User: The target is an immunoglobulin V-set domain-containing protein from Percomorphaceae.

Target sequence: MKTPGVFFSCAILRLFYLAGSLQLTCDKAGITAHIGGEFVLACNYDTNRFRFSKKYWCRGDSSRTCEILADSERIHKTGRSIIVDAGRRGLYVKVTNLQFDDTGAYWVGIDKVYADIMTSVSVVITEGKTTFFLMISLERVHQLVCYHIIPNIYVLH

Starting minibinder: MLSEEQRRSIATKAAKRAYIEAMRRRLAARGIELPPEFNDVFEFQFNGMRRANGLRSDFSDREIEAMAEIGLAAFLRAYERARRQ

The two are predicted to dock like this:
Amino acid sequence: MKTPGVFFSCAILRLFYLAGSLQLTCDKAGITAHIGGEFVLACNYDTNRFRFSKKYWCRGDSSRTCEILADSERIHKTGRSIIVDAGRRGLYVKVTNLQFDDTGAYWVGIDKVYADIMTSVSVVITEGKTTFFLMISLERVHQLVCYHIIPNIYVLH
Amino acid sequence: MLSEEQRRSIATKAAKRAYIEAMRRRLAARGIELPPEFNDVFEFQFNGMRRANGLRSDFSDREIEAMAEIGLAAFLRAYERARRQ
């Protein structure tokens, strides 16, 4: 019986890499943005298992001790971060009015009784020249917001 | 020094553990032993019921046992259906 040596090894490695990530994946592992700007991070998760689980966005070098900045069970926005759970349409994090001190390690997490499902996100905020920041068109900011914030209502527009 | 949100999270996780234990006790009494992966199913049930009850963090032991009765009935219907296929 013949086995594809190279493809067999690659397929096995992909299964190991994807096993944890199949439960929660985000469109970016790293974000670079400018002071005063904003970003939207789009993620997907296994809705058959985690549709009703609390999702959260937290900051810290360690996933075990990170500070919760937003969670999906709080209706009222209390800061510059929001996380919205749209189920099969996705899980979205938006952070606004970015500051230099926002540079750091972050996590998107799904609350579980014993061990949470978490994925890391690196965020770098650049100073950028003042004129460069002002040259960023409002049209592009609007397109990014419409594309990423209201999933499936306006995603195809 | 725990924040109110941290206290709620701890209480919710304690209630989840109690529910999972109550489900496993009931299933064991019926001769059903399930691998640890089924904790995700029991947690899904708990999370759904918690959402239907206003995202509460505190559940009494009596409430947990009542939730386990509801969850057991639903689980057994699905489990028996899967075994016949």

Advisor: All structures and binding effects here are computed, and none has been checked by experiment.

User: What does I20V/D40L do? The binder's Ile20, in helix 1, grazes target Val113, and Asp40, in helix 2, forms a salt bridge with target Lys112.

Advisor: This mutant is predicted to be severely damaging, so the starting design remains the baseline. No reliable binding pose emerges. Leucine cannot pair with lysine's charge, a plausible cause, though the shorter side chain at 20 may contribute.

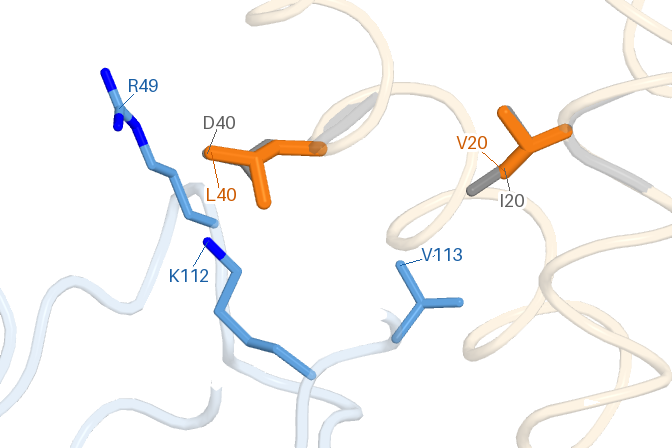
I20V/D40L overlaid on the baseline pose, with old side chains gray, new ones orange, and target Arg49, Lys112 and Val113 blue. These views use one predicted model apiece and draw its polar contacts as dashes; the description keeps to bonds found in a majority of the models.

User: And F44L/R51M, in helix 2? Phe44 rests against target Asn48, Arg49 and Phe52, while binder Arg51 touches Phe52 near the target's own Arg51.

Advisor: The pair is predicted to be highly damaging, leaving the binder's placement uncertain. Methionine would remove a charge repulsion, but losing the aromatic ring or arginine's packing may cost more.

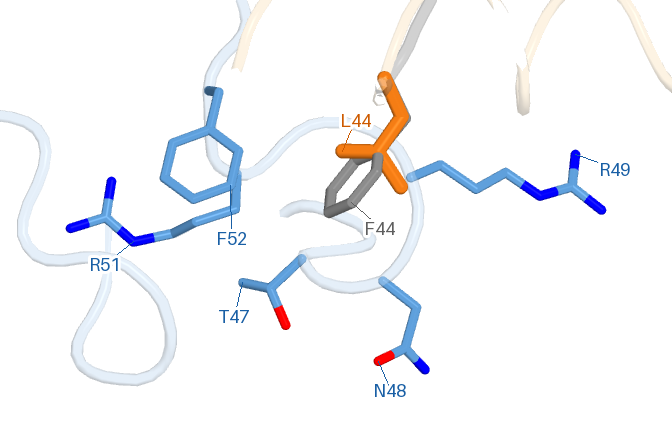
F44L on the baseline pose, beside target Asn48, Arg49 and Phe52.

User: What about E43I/R51M? Glu43, also in helix 2, lies against target Lys112 and Val113, hydrogen bonds to Val113's backbone, and sits near the like-charged Asp111.

Advisor: A strongly damaging effect is predicted, with no dependable pose. Isoleucine's side chain cannot make that hydrogen bond, but R51M appears here too and could share responsibility.

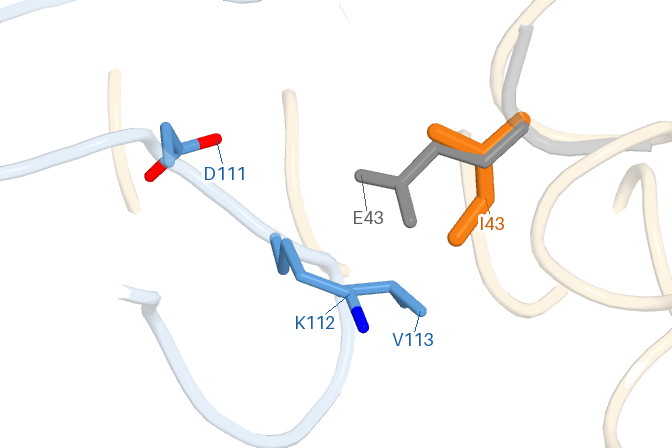
E43I on the baseline pose, beside target Asp111, Lys112 and Val113.

User: In helix 1, Lys16 pairs with target Asp111 and touches Val113, and Arg17 leans on target Tyr114. How does K16F/R17Y fare?

Advisor: It is predicted to be very damaging, and the complex has no convincing arrangement. The rings probably cannot replace a salt bridge and the packing of two flexible side chains.

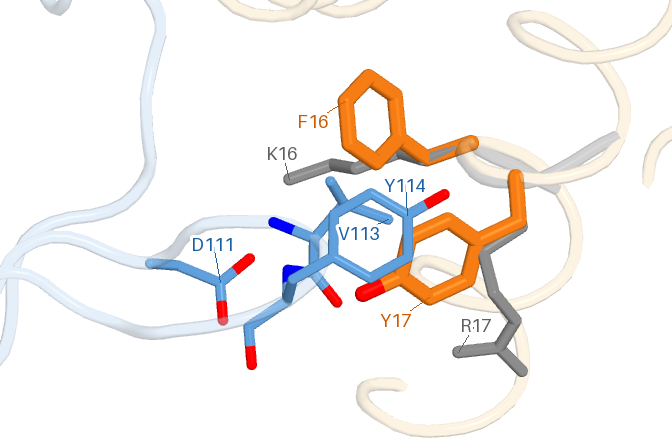
K16F/R17Y on the baseline pose, near target Asp111, Val113 and Tyr114.

User: What happens with N39D/F44Q? Asn39, in helix 2, brushes target Tyr114, and Phe44 covers target Asn48, Arg49 and Phe52.

Advisor: These mutations are predicted to be severely damaging. Without a trustworthy pose the cause is uncertain, but polar glutamine seems a poor substitute for phenylalanine's broad, nonpolar face.

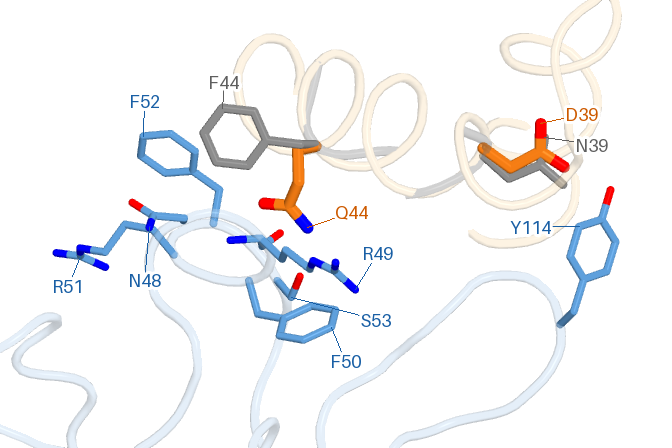
N39D/F44Q on the baseline pose, near target Asn48, Arg49, Phe52 and Tyr114.

User: And R50Y/L55R? Arg50, in helix 2, forms a salt bridge with target Glu73, which the binder's loop residue Leu55 also touches.

Advisor: This combination is predicted to be highly damaging, and the binder cannot be placed reliably. Moving the positive charge into the loop apparently fails to reproduce the original pairing and packing around Glu73.

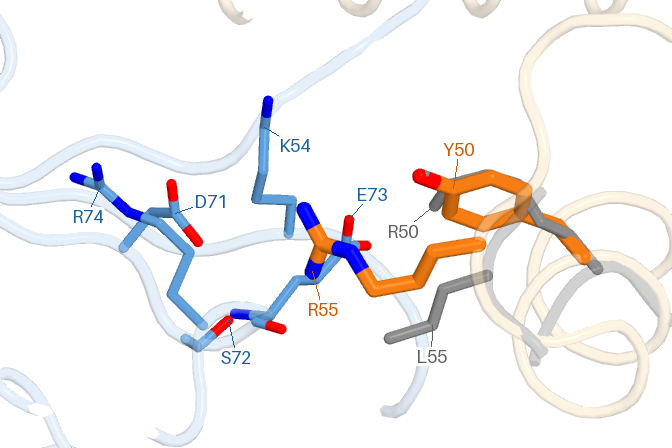
R50Y/L55R on the baseline pose, near target Asp71, Glu73 and Arg74.

User: Ser9, in helix 1, just reaches target Lys54. Asn47, in helix 2, contacts target Phe52 and hydrogen bonds to Ser53. What does S9R/N47D do?

Advisor: It is predicted to be strongly damaging, with no credible pose. Aspartate may put a charge where a neutral amide fits, and arginine could repel Lys54.

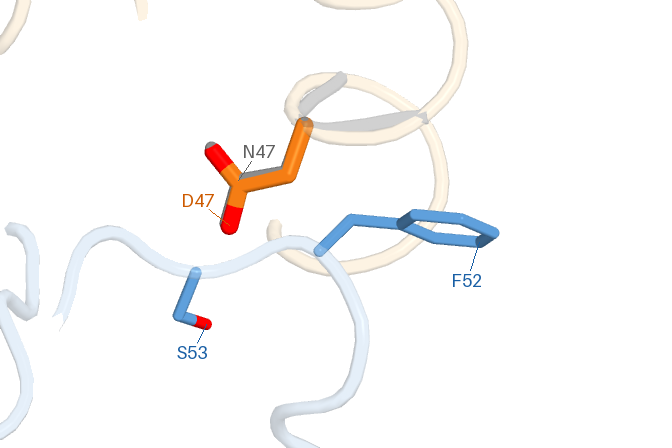
N47D on the baseline pose, beside target Phe52 and Ser53.

User: How about F44V/N47K? Both original residues meet target Phe52, and Asn47 also bonds to target Ser53.

Advisor: A very damaging effect is predicted, and the binding geometry is unresolved. Valine is probably too small to replace the ring, and lysine may be too long for asparagine's hydrogen bond.

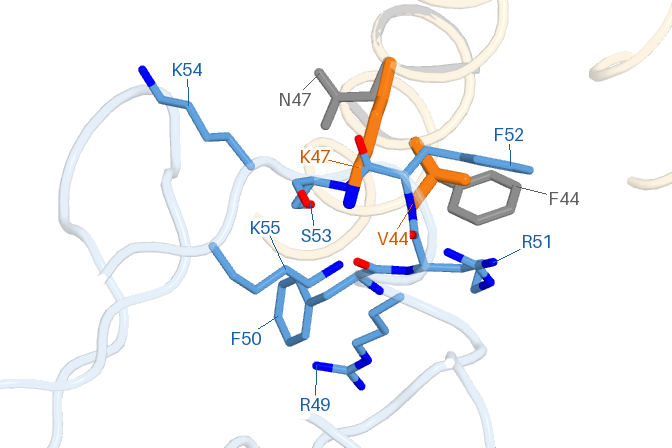
F44V/N47K on the baseline pose, near target Arg49, Phe52 and Ser53.

User: What about G48E? Gly48, in helix 2, has only a glancing contact with target Phe52.

Advisor: This mutation is predicted to be advantageous, and the mutant becomes the baseline. Glu48 lies against target Pro4, Gly5, Val6 and Phe52, and hydrogen bonds to the backbone of Gly5 and Phe7. It likely fills unused space, and replacing flexible glycine may also steady the helix.

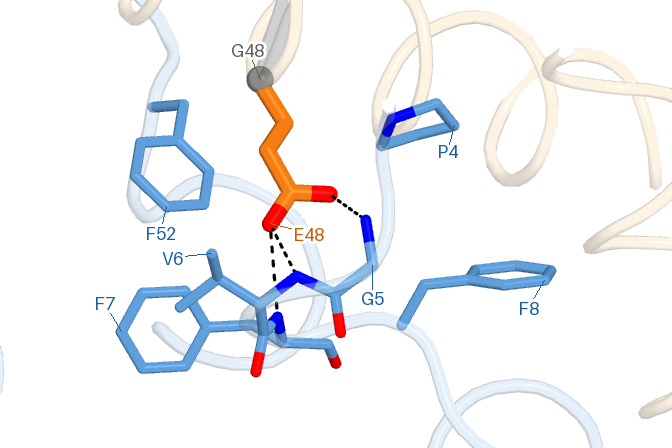
G48E with the old binder overlaid on the new pose, beside target Pro4 through Phe8 and Phe52.

User: And E43Q/Y79F? Glu43 meets target Lys112 and Val113 near Asp111, while Tyr79, in helix 3, skims target Leu13 and Tyr17.

Advisor: The mutant is predicted to be damaging and is set aside. Gln43 keeps the Lys112 contact and the backbone hydrogen bond but loses its packing against Val113. Phe79 has no persistent contact, and Glu48 loses its bond to target Phe7. These losses may outweigh the reduced repulsion from Asp111.

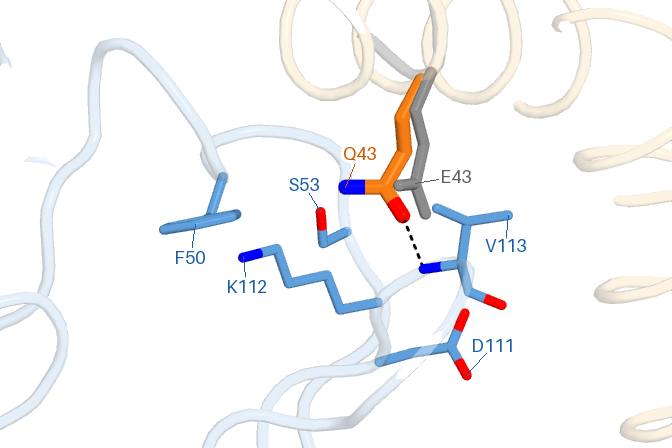
E43Q beside target Asp111, Lys112 and Val113.

User: In helix 2, Val41 touches target Leu13 and Phe16, and Asn53 touches target Met1. What comes of V41Y/N53H?

Advisor: Together they are predicted to be advantageous, and both join the baseline. The pose shifts, with Tyr41 against Phe16 and His53 making no lasting contact. Binder Glu5 gains target Ile68, while Gln45, Glu48 and Met49 lose contacts near the target's N-terminus. Aromatic packing at 41 may help, though neither mutation is tested alone.

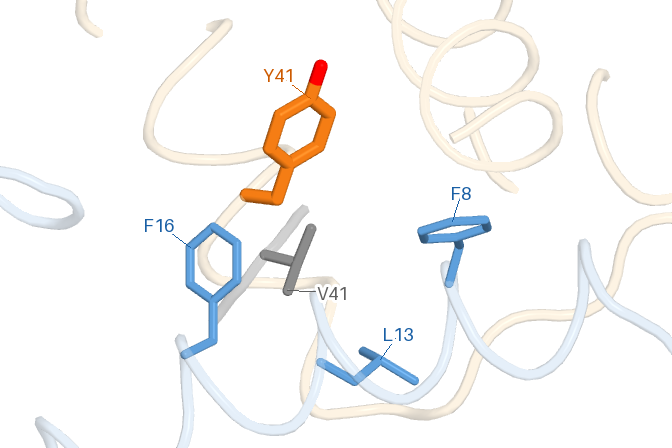
V41Y beside target Phe8, Leu13 and Phe16.

User: What does R8E/E48G do? Arg8, in helix 1, sits near the like-charged target Arg74, and Glu48 now rests on target Phe52.

Advisor: It is predicted to be damaging, so the baseline stands. Glu8 hardly reaches Arg74, and Gly48 only grazes Phe52. Binder Leu34 gains target Phe8, but the two chains' Arg51 residues come close. Lost packing at 48 is a likely contributor, consistent with G48E on its own.

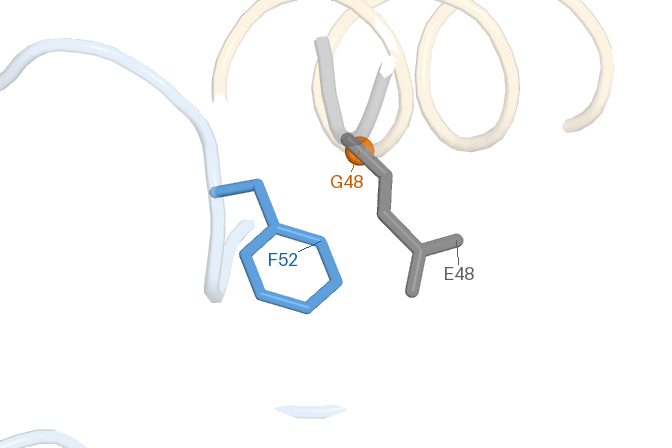
E48G beside target Phe52.

User: And T12K/K13N, in helix 1? Thr12 has no consistent contact, while Lys13 forms salt bridges with target Asp111 and Asp116.

Advisor: An advantageous effect is predicted, making this the baseline. Lys12 takes over the Asp111 bridge despite lying near target Lys54, and Asn13 merely brushes Asp111 and Val113. The binder shifts, bringing Phe38 onto target Leu18, and Phe75 and Ala78 onto target Phe16. Arg17 and Ile20 lose their packing against Val113, and Glu43 no longer crowds Asp111. Relocating the lysine may allow a pose with better hydrophobic contact.

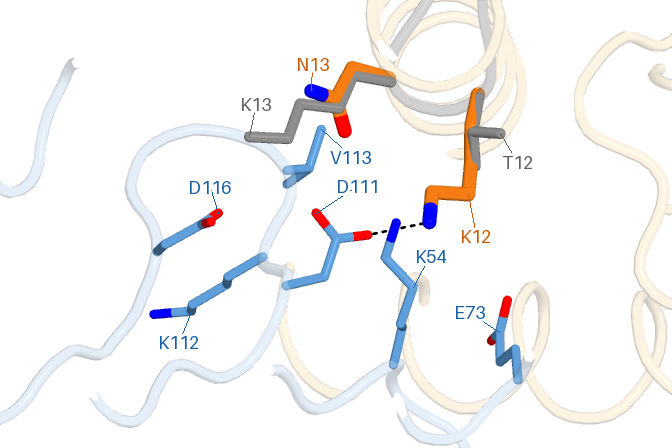
T12K/K13N near target Lys54, Asp111, Val113 and Asp116.

User: How does L55I/R84Q fare? Leu55 touches target Glu73, and Arg84, in helix 3, has no regular partner on the target.

Advisor: It is predicted to be severely damaging and is not kept. Ile55 still touches Glu73, and Gln84 remains unengaged. Glu43 approaches target Asp111 again, while binder Arg51 gains a hydrogen bond to target Phe52's backbone. These contacts do not explain so large an effect.

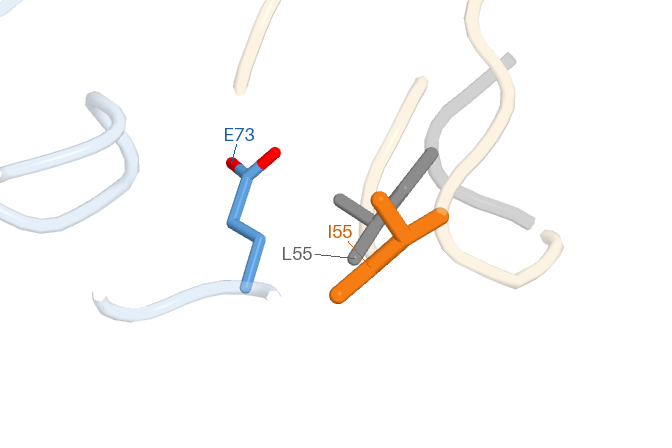
L55I beside target Glu73.

User: What about N13K/Y41V? Asn13 lightly touches target Asp111 and Val113, and Tyr41 lies against target Phe16 and Leu18.

Advisor: These reversions are predicted to be highly damaging. Lys13 regains both salt bridges, but Val41 reaches only Phe16. As the pose moves, Phe38 leaves Leu18, Phe75 and Ala78 leave Phe16, and Glu43 nears Asp111. The extra ion pairs seem not to make up for the lost hydrophobic packing.

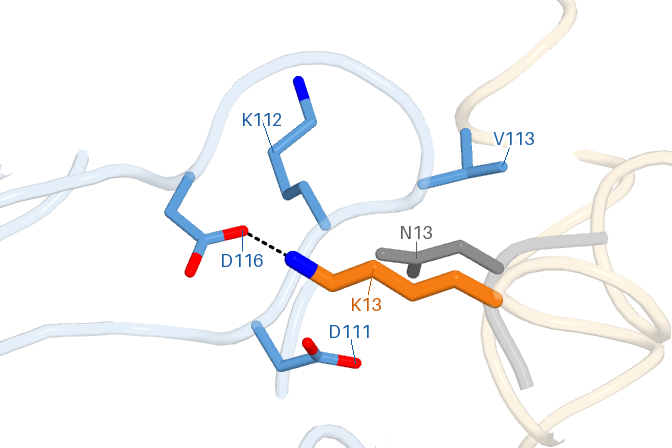
N13K near target Asp111, Val113 and Asp116.

User: Lys12 bridges to target Asp111 near Lys54, and Phe75, in helix 3, meets target Phe16. What happens with K12E/F75L?

Advisor: The result is predicted to be strongly damaging. Glu12 pairs with Lys54 but faces the target's acidic Glu73 and Asp111. The binder repositions, with Leu75 on target Phe8 and Ile12. Phe38 and Ala78 lose Phe16, and Phe38 also loses target Leu18. Both charge repulsion and the missing ring could be responsible.

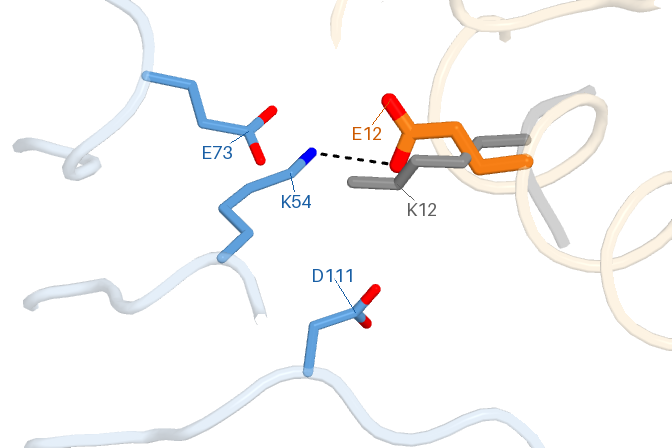
K12E among target Lys54, Glu73 and Asp111.

User: And E48L/R84M? Glu48 contacts target Phe52, while Arg84 makes no stable contact.

Advisor: This mutant is predicted to be very damaging. Leu48 still meets Phe52 and Met84 stays free, yet the pose changes, separating Phe38 from target Leu18, and Phe75 and Ala78 from target Phe16. That loss may explain the outcome, but the local contacts do not explain the movement.

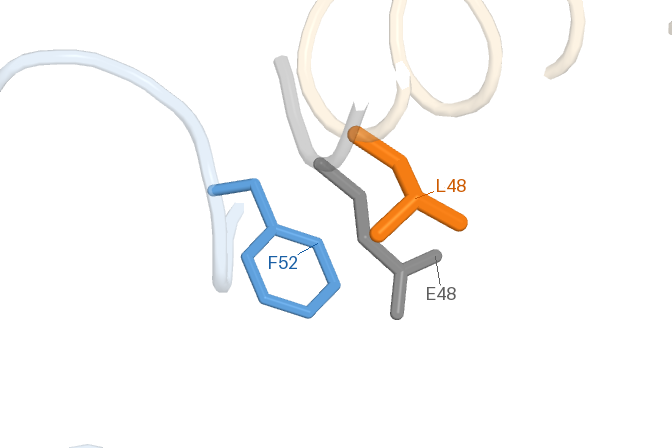
E48L beside target Phe52.

User: What does E37A/Y41F do? In helix 2, Glu37 rests against target Leu13, and Tyr41 against target Phe16 and Leu18.

Advisor: A severely damaging effect is predicted, and the baseline is unchanged. In the altered pose, Ala37 only skims Phe16 and Phe41 has no sustained contact. Asn39 gains target Tyr114, but packing is lost between Phe38 and Leu18, Phe75 and Phe16, and Asp40 and target Arg49. Glutamate's length, tyrosine's hydroxyl or both may help seat the helix.

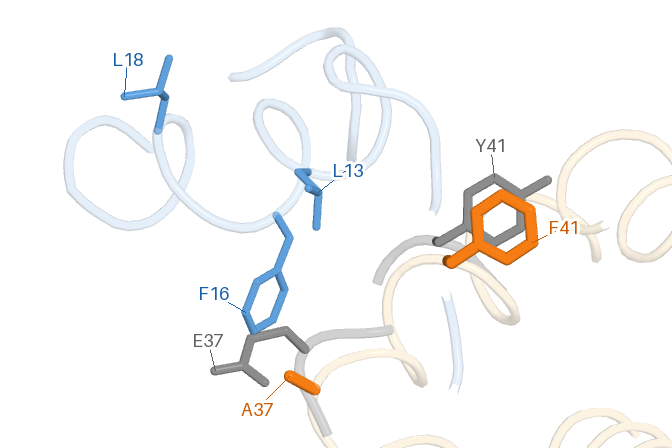
E37A/Y41F near target Leu13, Phe16 and Leu18.

User: Which design is best overall, and what does this target want?

Advisor: The best carries T12K/K13N/V41Y/G48E/N53H. Relative to the start, that set is predicted to be strongly advantageous, and its interface is modeled with confidence.

Final sequence: MLSEEQRRSIAKNAAKRAYIEAMRRRLAARGIELPPEFNDYFEFQFNEMRRAHGLRSDFSDREIEAMAEIGLAAFLRAYERARRQ

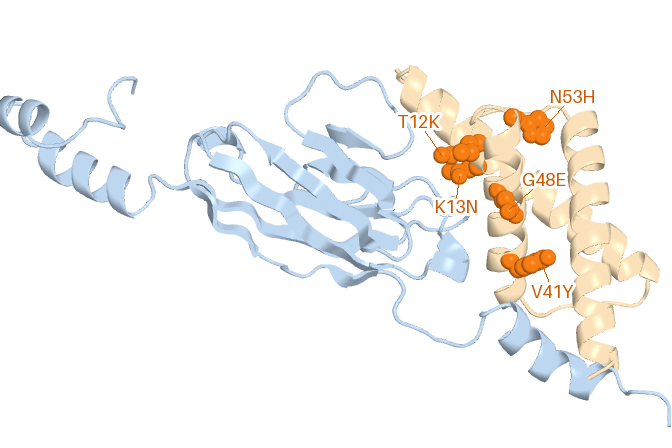
The final complex, with the target pale blue, the binder pale orange, and side chains that differ from the start as orange spheres.

The predictions favor a binder that surrounds target Phe52 with an aromatic Phe44, a neutral Asn47 that hydrogen bonds to target Ser53, and the long side chains of Glu48 and Arg51. Around this center they favor complementary charges: binder Lys12 and Lys16 for target Asp111, Asp40 for target Arg49 and Lys112, and Arg50 for target Glu73, with Leu55 alongside. Binder Glu43 bonds to target Val113's backbone, and Arg17 rests on target Tyr114.

They also favor covering the target's hydrophobic Ile12, Leu13, Phe16 and Leu18 with binder Phe38, Tyr41, Phe75 and Ala78, a fit that is fullest with lysine at 12 and asparagine at 13. Because most mutations come in pairs, individual preferences remain tentative. The predictions argue against removing the ring at 44, placing glycine or leucine at 48, reversing the charge at 12, or replacing the salt-bridging residues at 16, 40 and 50 with uncharged ones. Even conservative changes at 41, 43 and 55 warrant caution.